A lone tryptophan marked the binding site on the target, a KOW domain-containing protein, alongside hydrophobic strand residues and loops bearing arginines. The binder was a helical minibinder of 91 residues. All structures and binding effects described here were computed, not measured.

Target sequence: MVKFIKPGKVVLLLRGRYAGRKAVIVQQIDSGSKFHPFGHAIAIGIDRYPRKVTKRMGSSKVSKRSKIKPFIKIINYNHFMVTRYTFELETLKGIVTPETFREPSQREEAKKAIKRILEERYMSGKNRWFFTPIRF

Starting binder sequence: DDFEEVMRLNEELMALVKAGASDEELIAVLRRLYRLYQKIFPNDPEGPMTPSAFAEAQSIEIGLIGPDSLSDEQMERLLRVLQKMAEIEEQ

Co-folded model of the target and the binder:
Amino acid sequence: MVKFIKPGKVVLLLRGRYAGRKAVIVQQIDSGSKFHPFGHAIAIGIDRYPRKVTKRMGSSKVSKRSKIKPFIKIINYNHFMVTRYTFELETLKGIVTPETFREPSQREEAKKAIKRILEERYMSGKNRWFFTPIRF
Amino acid sequence: DDFEEVMRLNEELMALVKAGASDEELIAVLRRLYRLYQKIFPNDPEGPMTPSAFAEAQSIEIGLIGPDSLSDEQMERLLRVLQKMAEIEEQ
């Protein structure tokens, strides 16, 4: 049975500026057939990954190295591969909608909120795989 | 590169199903996709990608990209062949 991709599913981008970056699917956009409900999806991903921290580092160094630069993007299904990982959306739910992409100020405000949420999630130790870049 | 190969293999998979290719031909392409998954994610904290985990992820990908090319019957056949490939790899 064909299964729709659920919000929160983590994918790897295969093409474009962010090829090789991990992203979480927030929402499918286009309507479609029984097996292809949407041609595109809204995704939240990491442009600049946080750096490794150790138990010996002081709080100031940990804070600096834990900074994250997110991105938001509408991506074509052909340009990503699905992974076995999920990222719980919780507070991210509703921050990025199709409306967000229509106005530059909404886009920037969304990215600020996402940055804070992702940094908090990273510092809590959750979803470590998502916050680790893949290697080539 | 490996990313372009993933996209190319998925396109080839759709084309082979559309052309009525044999189960063996489809399994060969799916096996190559499976090896690419393993290559792209070598240090996965849950361990190497298992055949069942691959089949689950790939079934979602097929569901997203397949309807542009394939009929419902072709989609159902492809998903059965994917499961068959995963069972073979599990042994």
């Amino acid at each position: 049975m064909v299964k729709f991709i659920k919000p929160g599913k983590v994918v790897l981008l295969l093409r474009g500026r962010y090829a090789g970056r991990k992203a979480v699917i927030v929402q499918q956009i286009d309507s479609g057939s029984k097996f292809h409900p949407f041609g595109h999806a809204i995704a939240i991903g990491i442009d600049r990954y946080p750096r490794k921290v150790t138990k010996r580092m002081g709080s100031s160094k940990v804070s600096k190295r834990s900074k994250i630069k997110p991105f938001i993007k509408i991506i074509n299904y052909n340009h990503f591969m699905v992974t076995r990982y999920t990222f719980e959306l919780e507070t991210l739910k509703g921050i990025v909608t199709p409306e967000t992409f229509r106005e530059p100020s909404q886009r920037e405000e969304a990215k600020k909120a996402i940055k804070r949420i992702l940094e908090e999630r990273y510092m809590s130790g959750k979803n470590r795989w998502f916050f680790t870049p893949i290697r080539f | 590169d490996d990313f372009e190969e993933v996209m190319r293999l998925n396109e080839e998979l759709m084309a082979l199903v559309k052309a009525g290719a044999s189960d063996e031909e489809l399994i060969a392409v799916l096996r190559r996709l499976y090896r690419l998954y393993q290559k792209i994610f070598p240090n996965d904290p849950e361990g190497p990608m298992t055949p069942s985990a691959f089949a689950e992820a790939q079934s979602i990908e097929i569901g997203l990209i397949g309807p542009d090319s394939l009929s419902d019957e072709q989609m159902e056949r492809l998903l059965r062949v994917l499961q068959k490939m995963a069972e073979i790899e599990e042994q």

Each round mutated the baseline, meaning the best binder design up to that point.

## Round 1: V6M

V6M was predicted to diminish binding sharply. In helix 1, the binder's valine had rested against target L14, whereas the variant could not be placed reliably. The longer methionine may have been too large for that space.

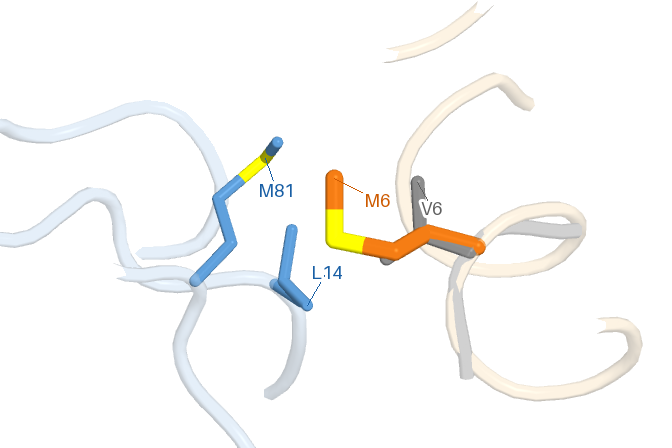
V6M overlaid on the earlier pose, with the old side chain gray, the new one orange, and target L14 and M81 blue. Only one of the repeated predictions is pictured each time, with dashes for its possible hydrogen bonds; the discussion ignores those that don't recur across predictions.

## Round 2: D44N

D44N greatly diminished predicted binding. The binder's loop aspartate had formed a salt bridge with target R84 and both packed against and hydrogen-bonded to target Y85. No dependable pose emerged with asparagine, which is similar in shape but neutral, suggesting that the charge mattered.

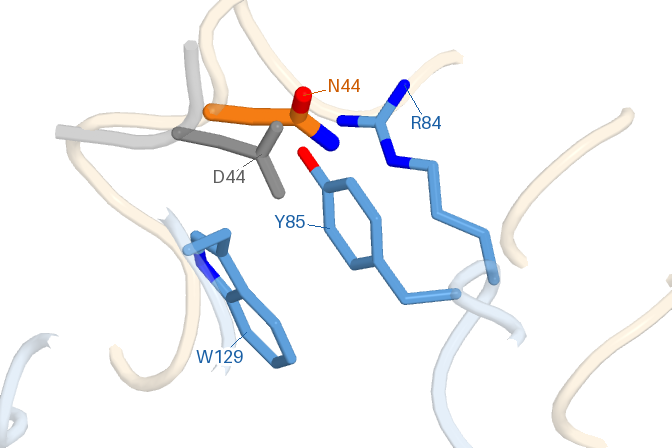
D44N overlaid on the earlier pose, near target R84, Y85 and W129.

## Round 3: I65V

With I65V, modelled binding was severely diminished. The helix 3 isoleucine had lain against target Y77 and N78, and the variant's placement was uncertain. Valine is one carbon smaller and perhaps could not reach as well.

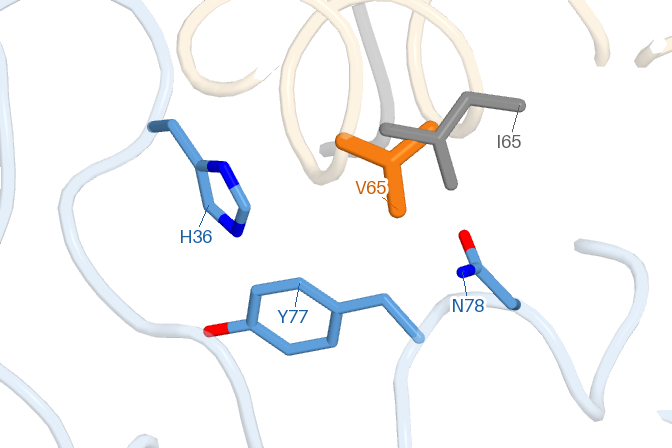
I65V overlaid on the earlier pose, near target H36, Y77 and N78.

## Round 4: F41M

F41M was predicted to boost binding and entered the baseline. The binder's loop phenylalanine had touched target L12, M81, W129 and I134. Methionine kept only M81 and W129, and binder F3 also lost target L12. These losses do not explain the gain, though a flexible side chain may have fitted more comfortably than a rigid ring.

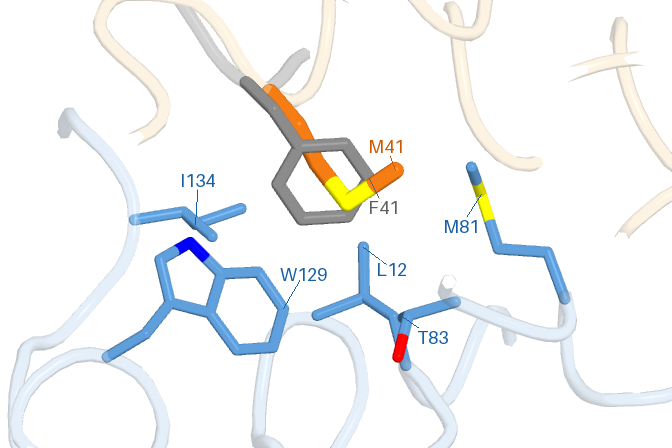
F41M among target L12, M81, T83, W129 and I134.

## Round 5: E4W

E4W diminished computed binding. The helix 1 glutamate had made a salt bridge with target R15, while tryptophan found no lasting partner. A charge pair was apparently given up for nothing in return.

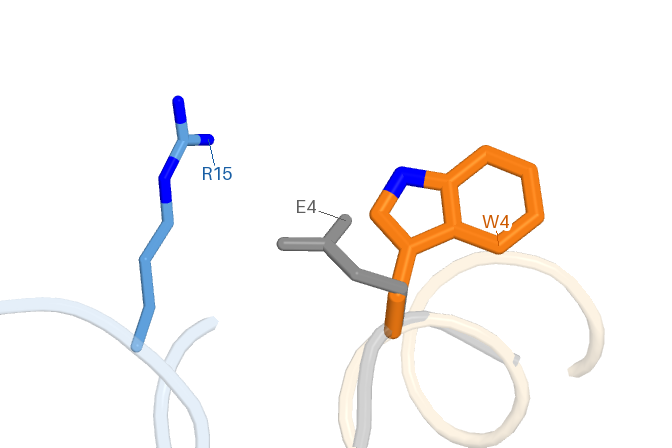
E4W beside target R15.

## Round 6: I40M, G47Y and S59Y

Together, I40M, G47Y and S59Y were predicted to diminish binding greatly. Binder I40 in helix 2 had packed against target M81, loop residue G47 had made a backbone hydrogen bond to target R84, and S59 in helix 3 had grazed target K3. The variant had no trustworthy pose, and no single mutation could be blamed.

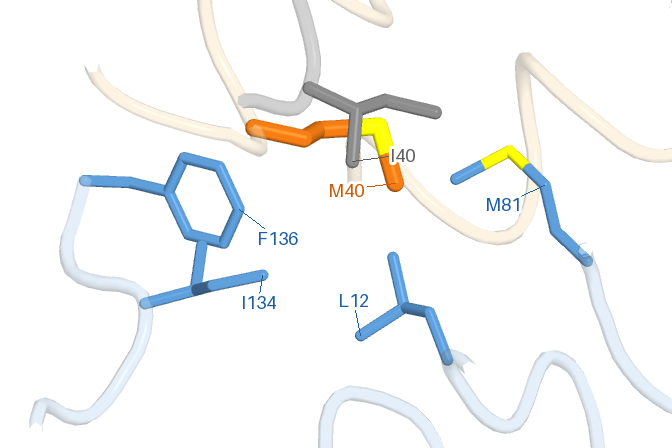
I40M among target L12, M81, I134 and F136.

## Round 7: F3A

Under F3A, predicted binding diminished. The helix 1 ring had covered target L14, A19, G20 and I134, whereas alanine reached L14 and F136. Binder I40 gained contact with target F136, and binder P48 a backbone hydrogen bond to target R84, but these seemingly could not replace the broad aromatic surface.

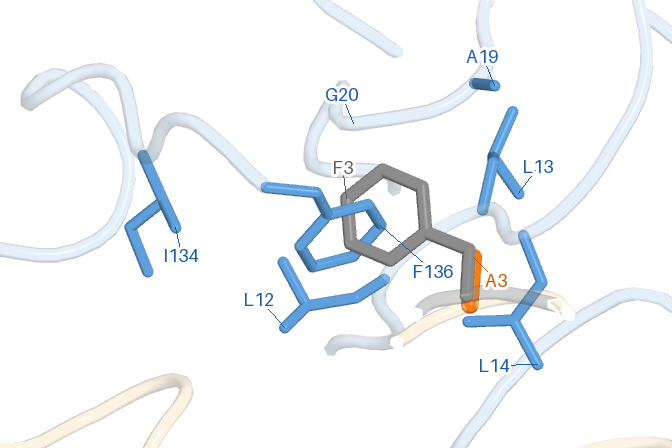
F3A with target L12, L14, A19, G20, I134 and F136.

## Round 8: L64T

L64T boosted predicted binding and joined F41M in the baseline. The helix 3 leucine had touched target I5, Y77 and F80. Threonine gave up F80, kept the others and hydrogen-bonded to the backbone of I5.

Elsewhere, binder F3 regained target L12, binder V6 met target M81, and binder E61 hydrogen-bonded to the target's V82 backbone. A smaller residue with a hydroxyl may have let the helix settle against the target's main chain.

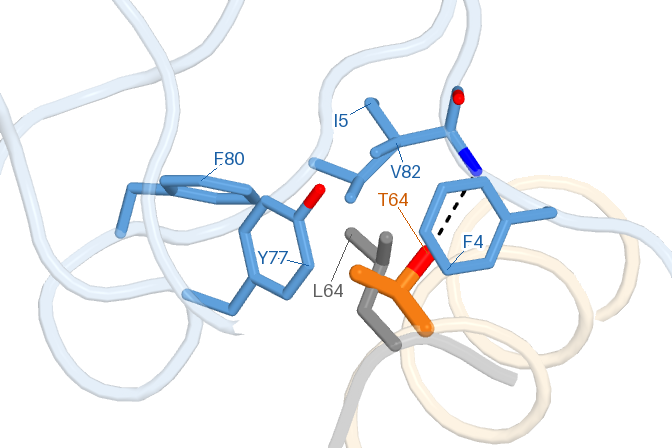
L64T among target F4, I5, Y77, F80 and V82.

## Round 9: A57M

A57M left predicted binding about the same, and the baseline stood. In helix 3, alanine had touched only target V82, while methionine extended to T83 and R84 as well. Binder M41 also gained target T83. However, binder F3 and V6 lost target L12 and M81 respectively, and binder Y37 lost its hydrogen bond to the target's V82 backbone. Gains and losses plausibly cancelled.

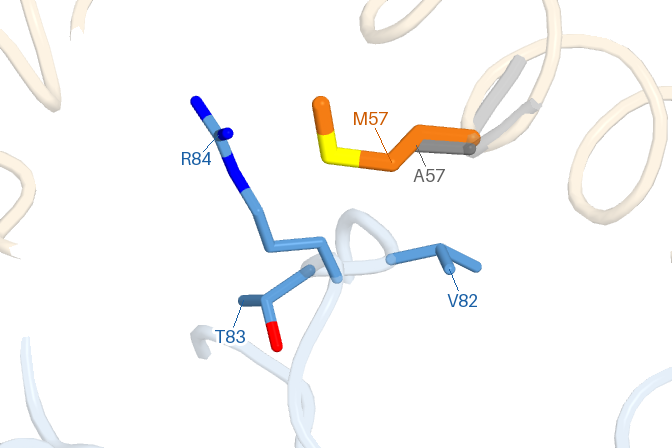
A57M beside target V82, T83 and R84.

## Round 10: D68N

D68N made little difference to modelled binding and was not kept. The helix 3 aspartate had only brushed target P37, and asparagine sat more fully against it. Unlike at binder position 44, the charge here appeared dispensable.

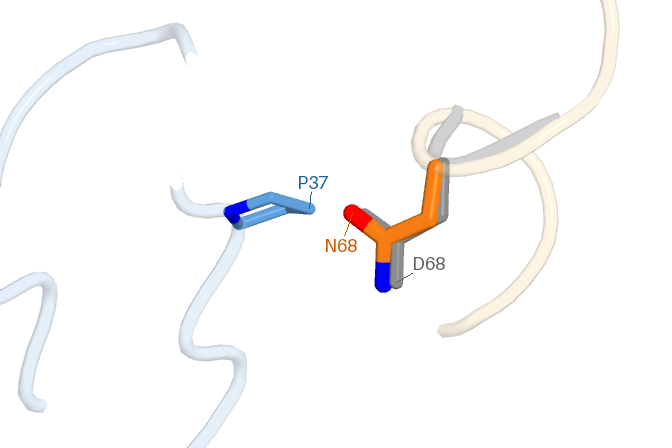
D68N beside target P37.

## Round 11: G63Q

G63Q was predicted to diminish binding steeply. The helix 3 glycine had skimmed target V2, K3 and F4. Glutamine packed against F4, but binder Y37 and T64 lost their hydrogen bonds to the target backbone, and binder I60 lost target K3. The added side chain probably obstructed a close approach.

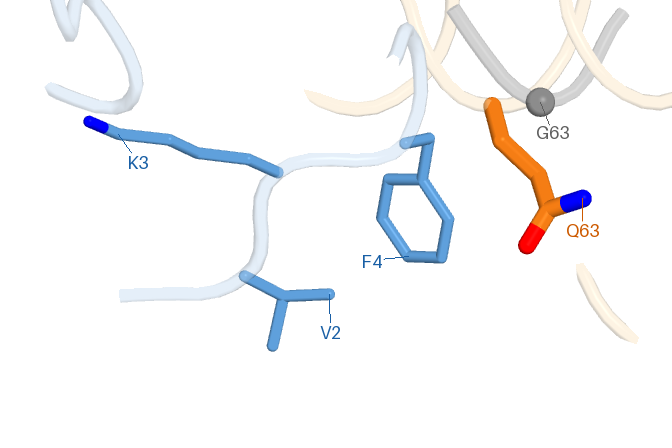
G63Q near target V2, K3 and F4.

## Round 12: E46R

E46R strongly diminished expected binding. In the baseline, this loop glutamate had leaned on target Y85; with arginine, no reliable pose was found. Repulsion from the nearby target R84 was a plausible cause.

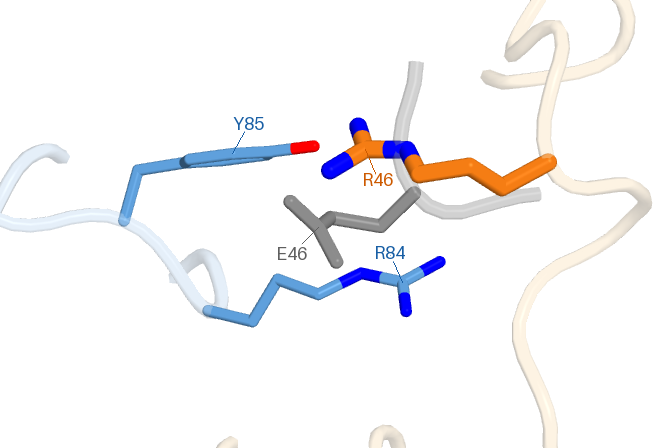
E46R overlaid on the earlier pose, near target R84 and Y85.

## Round 13: I60E

For I60E, the prediction was diminished binding. The helix 3 isoleucine had contacted target K3, I5 and V82. Glutamate retained V82 and formed a salt bridge with target K9, while binder F3 lost target L12. The new charge pair apparently did not repay the lost nonpolar packing.

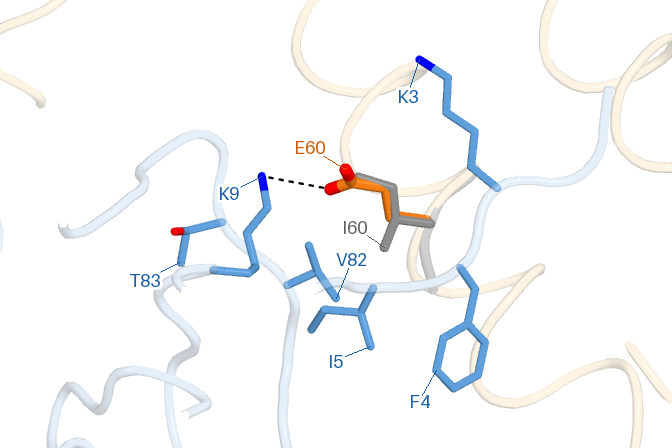
I60E among target K3, F4, I5, K9, V82 and T83.

## Round 14: A57D

A57D was predicted to diminish binding by a wide margin. Aspartate traded alanine's contact with target V82 for a salt bridge to K9 and packing against R84, and the pose shifted. Binder M41 gained target T83, but binder V6 lost target M81, and binder Y37 and I60 lost their hold on target V82. Accommodating the charge may have pulled the binder out of position.

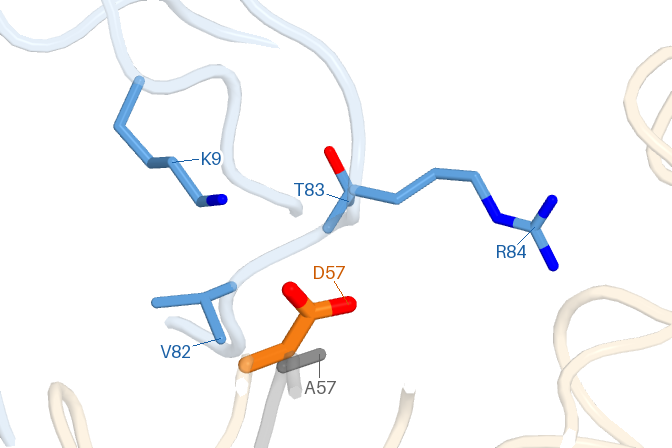
A57D near target K9, V82, T83 and R84.

## Round 15: I40V, A57K and G63N

Combining I40V, A57K and G63N greatly diminished computed binding. Binder I40 and A57 had rested on target M81 and V82 respectively, with binder G63 just reaching the target's N-terminal segment. The variant could not be positioned with confidence. Crowding at position 63 would fit round 11, but the mutations' effects were not separable.

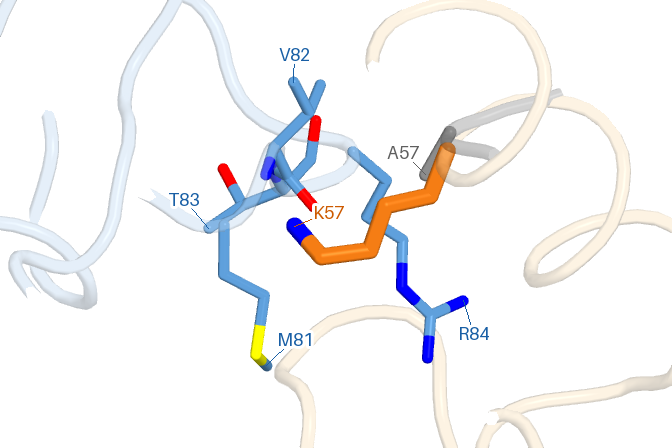
A57K overlaid on the earlier pose, near target M81, V82, T83 and R84.

## Round 16: Y37H

After Y37H, predicted binding was essentially unchanged, so tyrosine stayed. In helix 2, histidine preserved the packing against target M81 but not the hydrogen bond to the V82 backbone, while binder M41 gained target T83. That bond therefore seemed expendable or easily offset.

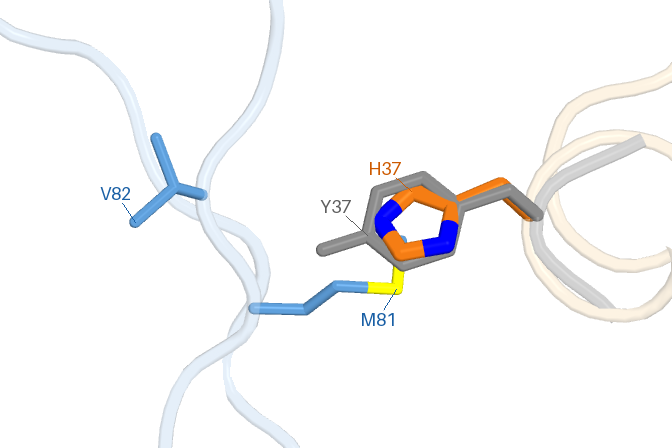
Y37H beside target M81 and V82.

## Round 17: M7Y, A57M and E61Q

M7Y, A57M and E61Q were jointly predicted to boost binding, and all entered the baseline. In helix 1, tyrosine kept methionine's contacts with target L14, R15 and H79, added N78 and hydrogen-bonded to R15. In helix 3, binder M57 again reached beyond target V82 to T83 and R84. Binder Q61 hydrogen-bonded to the target backbone at F80 as well as V82, plausibly because an amide can both donate and accept.

Binder E4 gained packing against target R15, and binder E11 a hydrogen bond to target N78. Binder F3 lost target L12 and A19, and binder Y37 its bond to target V82. A57M alone had been neutral, which pointed to the other mutations or to the combination, without isolating either.

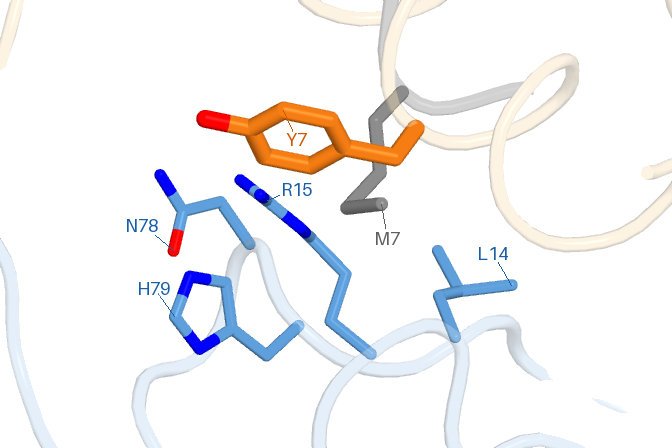
M7Y among target L14, R15, N78 and H79.

## The resulting design

The best design came from round 17 and carried M7Y, F41M, A57M, E61Q and L64T. Its interface was modelled with confidence, and its predicted binding was far better than at the start.

Final binder sequence: DDFEEVYRLNEELMALVKAGASDEELIAVLRRLYRLYQKIMPNDPEGPMTPSAFAEMQSIQIGTIGPDSLSDEQMERLLRVLQKMAEIEEQ

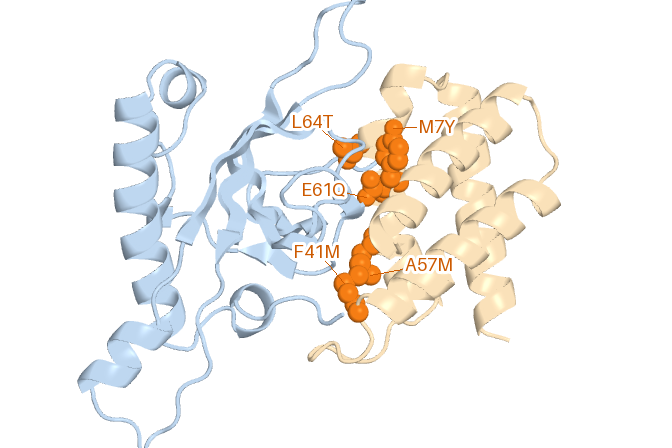
The final complex, with the target pale blue, the binder pale orange and side chains that differ from the start as orange spheres.

## What the predictions favored

On binder helix 1, the predictions favored a large hydrophobic residue at 3 and a compact valine at 6 against target L14, with an acid at 4 for target R15. Tyrosine at 7 suited the same patch as part of a combination. Binder positions 37 and 40 covered target M81. In the binder's loop, methionine was preferred to phenylalanine at 41, beside target W129, and acids were preferred at 44 and 46, near target R84 and Y85.

On binder helix 3, the predictions favored isoleucine at 60 and 65, glycine at 63, and side chains able to hydrogen-bond to the target backbone: threonine at 64 and, in combination, glutamine at 61. Position 57 accepted alanine or methionine.

The changes to avoid were added bulk at binder positions 6 and 63, smaller side chains at 3 and 65, and loss of the acids at 4, 44 and 46. Acids at 57 and 60 also diminished predicted binding, even though each formed a salt bridge with target K9.